Biochemist: The target is small ribosomal subunit protein bS16 from Desulforudis audaxviator: MAVKIRLKRMGAKRDPFYRIVVSDARSPRDGRFIEQIGYYDPLEEPARISVDEAKARVWLQQGAQMTETVRSLFKKSGVLERLGAERAEERG

The starting design is a 64-residue minibinder: SEEELRDSKIVQALGRVSDMPIPGPEKRRIKRKLIRILERDFPAAAGMSDEELIAAALAEPDED

Backbone model:
Amino acid sequence: MAVKIRLKRMGAKRDPFYRIVVSDARSPRDGRFIEQIGYYDPLEEPARISVDEAKARVWLQQGAQMTETVRSLFKKSGVLERLGAERAEERG
Amino acid sequence: SEEELRDSKIVQALGRVSDMPIPGPEKRRIKRKLIRILERDFPAAAGMSDEELIAAALAEPDED
């Protein structure tokens, strides 16, 4: 089963708020998800991202794919570097 | 889908505004204009870069 880490839009019209979720790649995009691993509030100052890095690490180690948007957020927030540094160390 | 592409554009453009060296109230104003453009004008706005979206937001009249 292919899974991906993606954003799920919440919040009101003109007031976006996103959950960071793991879902089956074949599931409807606004449908069910397997697990929430964080959230992103782009309207906060500074913008607020919260990621459960232990959960994110497990899913990525199992081959979960990040959407481009999630990858960009994780890179900008430093999450991707922290997770990638551990993986890079393992590969040598 | 069209909704995922729109949300991707929103997140990327708002992230760009967050990095701008401007006061927080101005960031929030520009961010709201970007959201209005992308929610109103999609899919026509799908081809716009972050720079083009920000330029359009700067030209956008204030919300009534």

Where does it sit?

Structural biologist: Binder helix 1 lies against the target's Y18, Y40, T69, L73 and K76. Helix 2 reaches from the target's acidic E45, past P42 and L43, to its basic R9 and R14. All structures and effects here are computed predictions, not measurements.

Biochemist: Each round builds on the baseline, the best design so far. Do Q to E at position 12, S to T at 18, and I to L at both 35 and 54 do anything to binding?

Structural biologist: Not really, they're predicted to be neutral. Binder L35 covers the target's R14, P16 and L43 just as the similarly sized isoleucine does. Binder T18 settles against target A47, while positions 12 and 54 make no lasting contact.

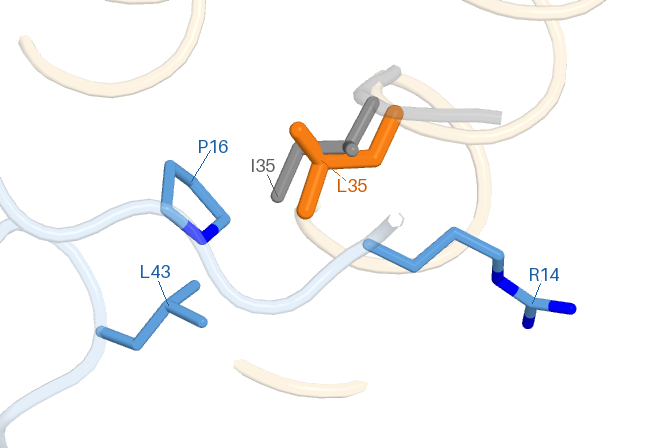
I to L at position 35 beside target R14, P16 and L43, with the old side chain gray, the new orange and the target's residues blue. Dashes in these pictures mark polar contacts in a single prediction; the text follows the consensus of the predictions, so the two can differ.

Biochemist: Assume D to E at position 7 and G to Q at 15. Is binding predicted to drop?

Structural biologist: No, it's predicted to stay level. The longer acid keeps the hydrogen bond to target Y18, though not the packing. Binder Q15 rests against target K76, replacing a backbone hydrogen bond.

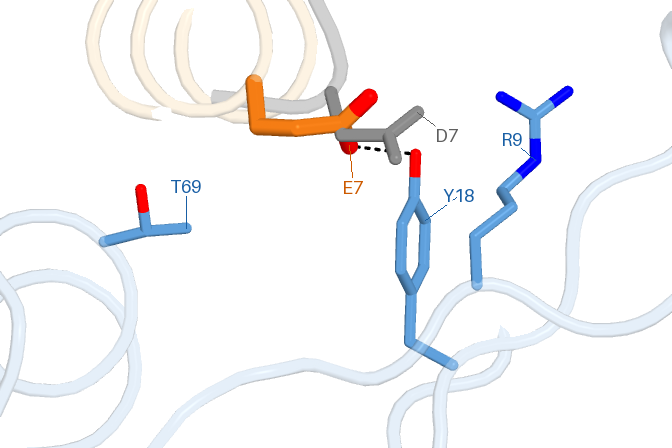
D to E at position 7, with target R9, Y18 and T69.

Biochemist: Would L to A at position 14 and K to R at 27 leave it binding any differently?

Structural biologist: Essentially no differently, by prediction. Alanine loses leucine's contact with target P42, while arginine preserves the positive charge and the salt bridge to target E45.

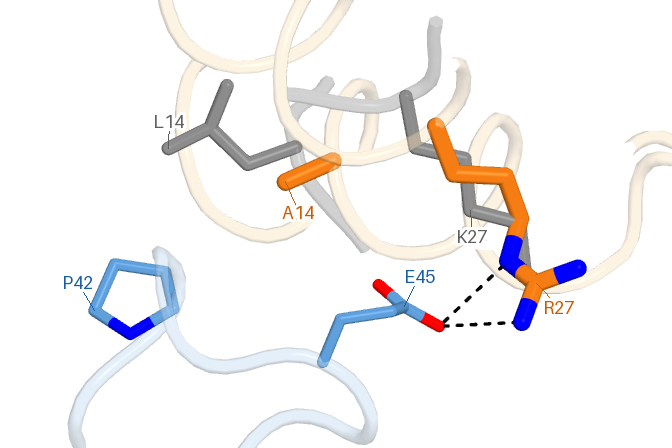
K to R at position 27 and L to A at 14, with target P42 and E45.

Biochemist: Would weaker binding be predicted with E to W at position 39 and E to Q at 63?

Structural biologist: No, comparable binding is predicted. Binder E39 pairs with target R9 and hydrogen-bonds to the R14 backbone. Tryptophan instead lies against target R9 and K13 and bonds to the K13 backbone, perhaps an even trade. Position 63 has no steady partner here.

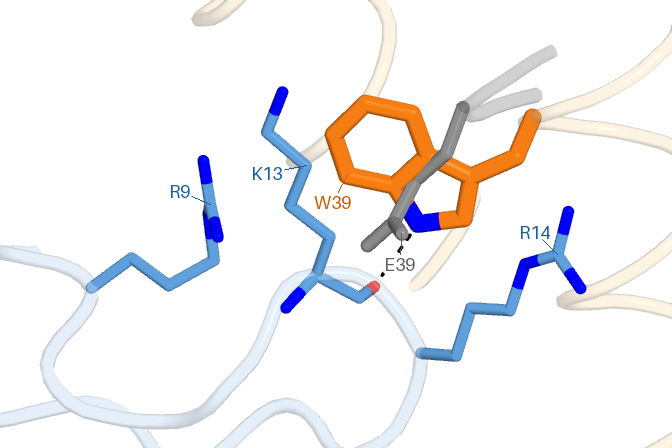
E to W at position 39, with target R9, K13 and R14.

Biochemist: Does I to F at position 35 do anything?

Structural biologist: Yes, it strengthens predicted binding and becomes the baseline. The ring keeps target R14 and P16, gives up L43, and reaches R9 and D15. Binder L14 and R28 also pick up target P16 and L43 respectively, so the benefit may partly reflect how the neighbours settle.

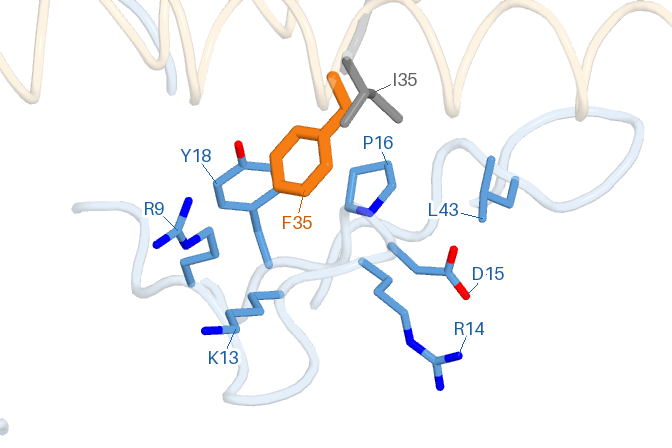
I to F at position 35, with target R9, R14, D15, P16 and L43.

Biochemist: Suppose G to A at position 24 and F to V at 35. Does predicted binding drop?

Structural biologist: No, it's predicted to rise slightly, and both swaps carry forward. Valine retains only target R14 and P16, but binder D7 gains a salt bridge to target R9, and binder S18 a hydrogen bond to target E45. Alanine only grazes E45 and may steady helix 2. Neither swap can be credited alone.

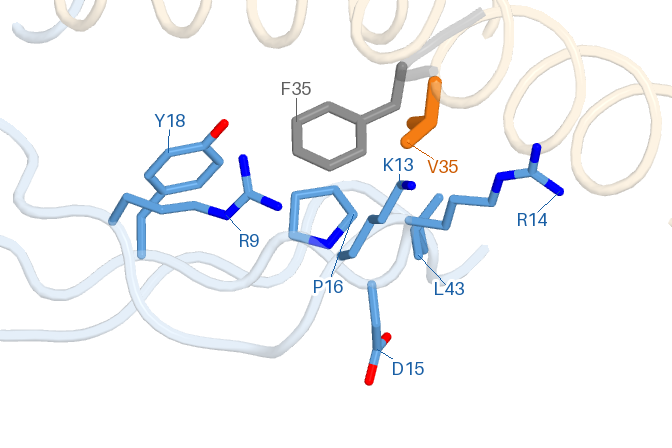
F to V at position 35, with target R9, R14, D15 and P16.

Biochemist: Would it bind differently with S to D at position 8 and Q to E at 12?

Structural biologist: No, the prediction is essentially unchanged. Aspartate takes over serine's hydrogen bond to target T69, and position 12 still has no regular partner.

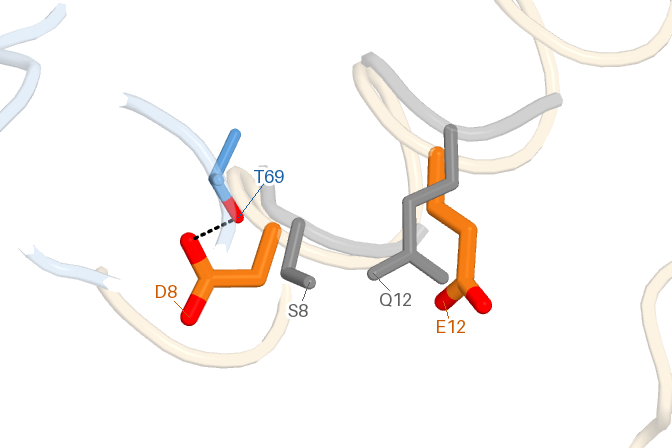
S to D at position 8 and Q to E at 12, with target T69.

Biochemist: Would you expect poorer binding from S to D at position 8 with L to A at 14?

Structural biologist: No, similar binding is expected. The bond to target T69 persists, while alanine only brushes target P42. Again, leucine's bulk there seems dispensable.

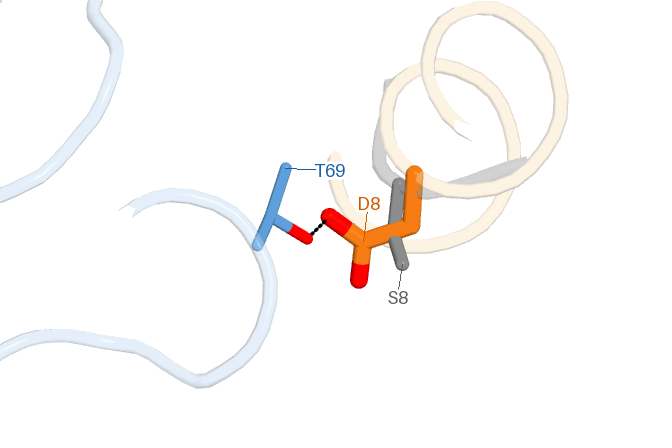
S to D at position 8, with target T69.

Biochemist: Is there any effect from S to D at position 8, S to N at 18, A to G at 24 and K to R at 27?

Structural biologist: Not really, this round is modelled as neutral. Binder N18 loses serine's hydrogen bond to target E45, and binder G24 hardly reaches that residue. The binder's D8 and R27 maintain the links to target T69 and E45, which may be enough.

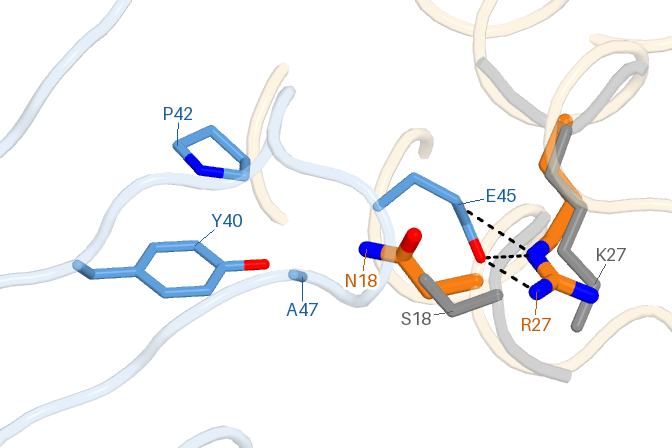
S to N at position 18 and K to R at 27, with target Y40, P42, E45 and A47.

Biochemist: Take Q to E at position 12 alone. Is binding predicted to fall?

Structural biologist: No, it's predicted to hold, so the baseline stays. Neither side chain consistently meets the target. Elsewhere, binder D7 loses its polar links to target R9 and Y18, while other packing appears.

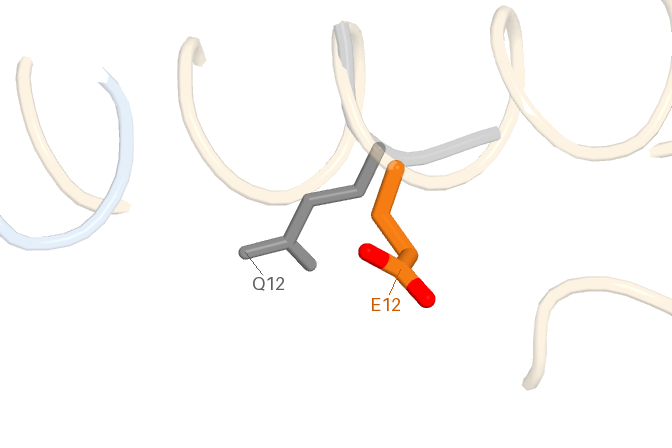
Q to E at position 12, with no target residue near enough to draw.

Biochemist: Would E to L at position 2, L to E at 5, S to D at 8 and Q to E at 12 make it bind differently?

Structural biologist: Yes, more strongly in the prediction, and all four enter the baseline. The contacts don't explain it: binder D8 keeps the bond to target T69, and the others have no steady partners. Since the swaps at 8 and 12 are neutral as a pair, those at 2 or 5 probably contribute, perhaps only in combination.

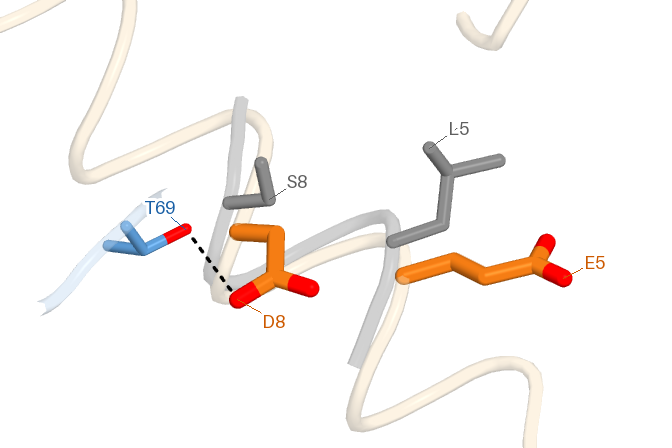
S to D at position 8 and L to E at 5, with target T69.

Biochemist: Would weaker binding be predicted for K to E at position 27?

Structural biologist: Yes, weaker binding is predicted. Lysine lies against target E45 and forms a salt bridge; glutamate does neither, and is probably repelled. Binder S18 and K31 lose their links to E45 too, and a new bridge from binder R28 apparently cannot compensate. The baseline keeps lysine.

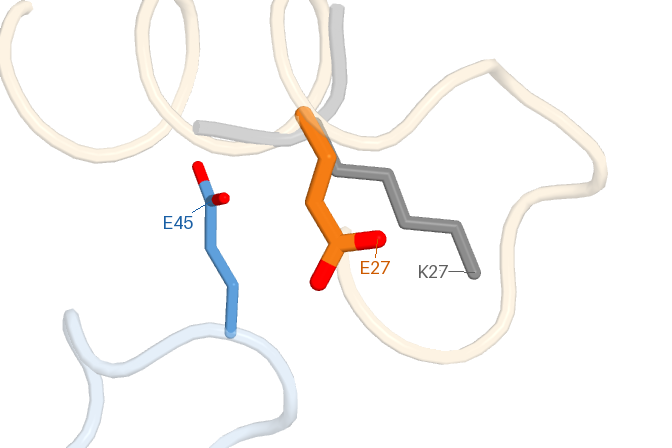
K to E at position 27, with target E45.

Biochemist: Do R to D at position 6 and R to Y at 36 affect binding at all?

Structural biologist: Yes, they're predicted to weaken it, so neither stays. They remove like charges near target R9 and R14, which looks helpful, and tyrosine still touches R14. But salt bridges from binder D7 to target R9 and binder E63 to target R14 vanish, possibly outweighing that relief.

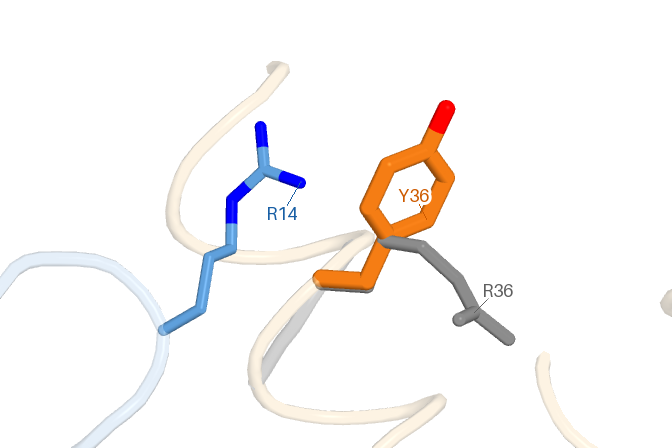
R to Y at position 36, with target R14.

Biochemist: Assume L to A at position 14, S to L at 18, D to E at 19 and K to R at 27. Is a drop predicted?

Structural biologist: Yes, predicted binding drops, and the baseline stands. Binder E19 and R27 preserve the bridges to target K76 and E45. However, binder A14 scarcely reaches target P42, and binder L18 trades the bond to target E45 for contact with A47. Similar losses are tolerated in earlier rounds, so the cause may be their combination, or the new side chains at 18 or 19.

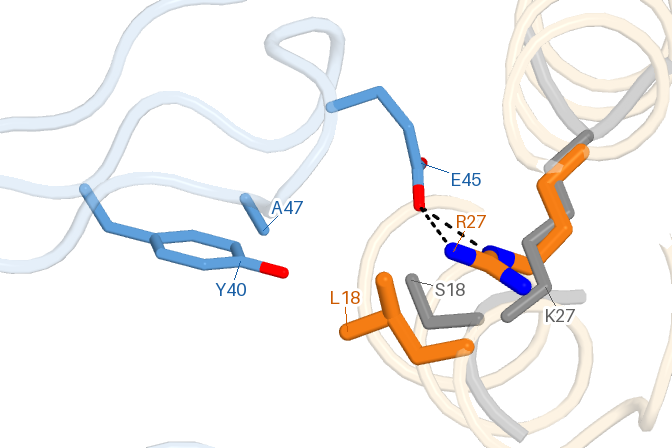
S to L at position 18 and K to R at 27, with target Y40, E45 and A47.

Biochemist: Would K to R at position 31 and E to Y at 39 leave it binding differently?

Structural biologist: Yes, far more weakly by prediction, so both are dropped. In the baseline, binder K31 bonds to the backbone of target P42 and E44, rests on L43 and pairs with E45, while binder E39 holds target R9 and R14. The variant cannot be placed reliably, so its contacts are unknown. Arginine's broader tip may fit that loop poorly, but tyrosine could also be responsible.

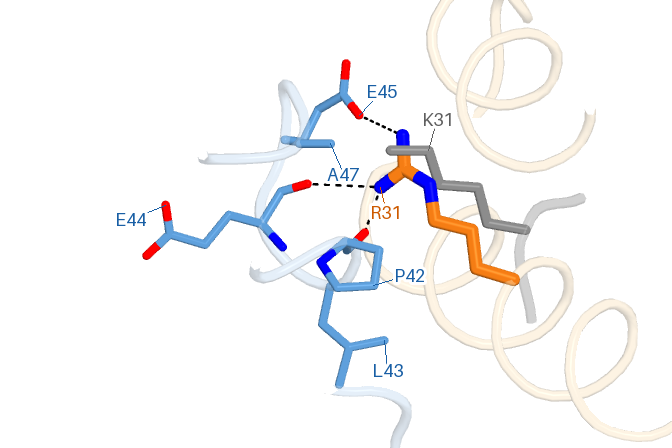
K to R at position 31, with target P42, L43, E44, E45 and A47.

Biochemist: Would weaker binding be expected from D to M at position 7, A to R at 24, R to Y at 28 and E to W at 39?

Structural biologist: Yes, far weaker binding is expected. Methionine touches target L7, Y18 and R29 but lacks aspartate's polar bonds to R9 and Y18. Binder R24 stays against target E45, while binder Y28 loses that contact. Tryptophan at 39 is tolerated in an earlier round, but here both acids facing target R9 disappear together, a plausible cause that this round doesn't isolate.

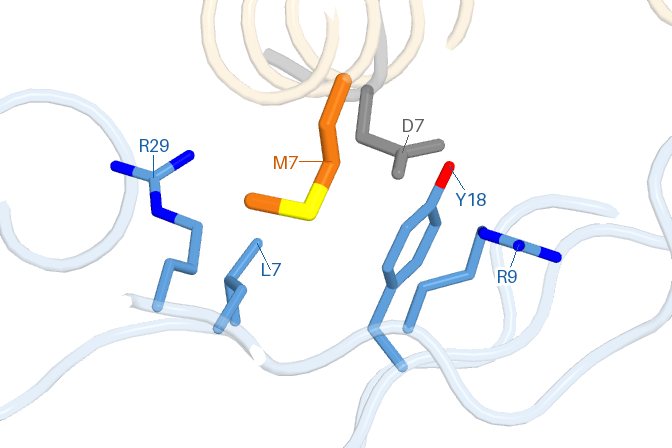
D to M at position 7, with target L7, R9, Y18 and R29.

Biochemist: Which design is best overall?

Structural biologist: The one carrying L2, E5, D8, E12, A24 and V35: SLEEERDDKIVEALGRVSDMPIPAPEKRRIKRKLVRILERDFPAAAGMSDEELIAAALAEPDED

Its predicted binding is far better than the starting design's, with moderate confidence in the modelled interface.

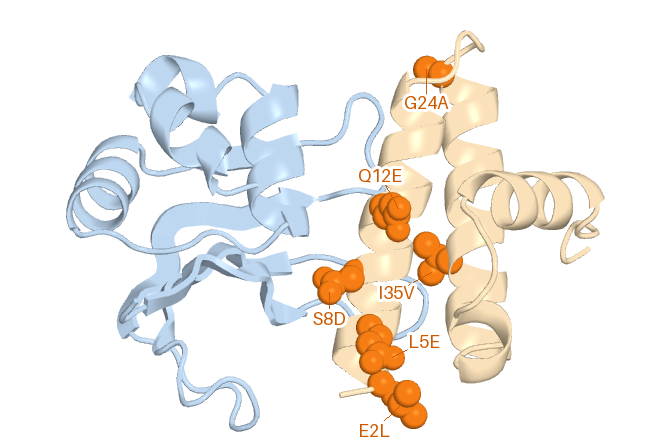
The final complex, with the target pale blue, the binder pale orange and side chains that differ from the start as orange spheres.

Biochemist: What does this target want from a binder?

Structural biologist: The predictions favor a hydrophobic centre flanked by matched charges. On helix 1, binder V11, never swapped, nestles among target L7, Y18, Y40, T69 and L73. Around it, the favored pattern is an acid at 7 for target R9 and Y18, serine or aspartate at 8 for target T69, and an acid at 19 for target K76.

On helix 2, they favor a positive residue at 27 and lysine at 31 for the target's E45 loop, a hydrophobic side chain at 35 against target R14 and P16, and glutamate at 39, though tryptophan is tolerated with binder D7 present.

They argue against an acid at 27 and, less certainly because those swaps come in groups, against replacing binder K31, stripping both acids from target R9, or removing binder R6 and R36 merely because they sit near like charges.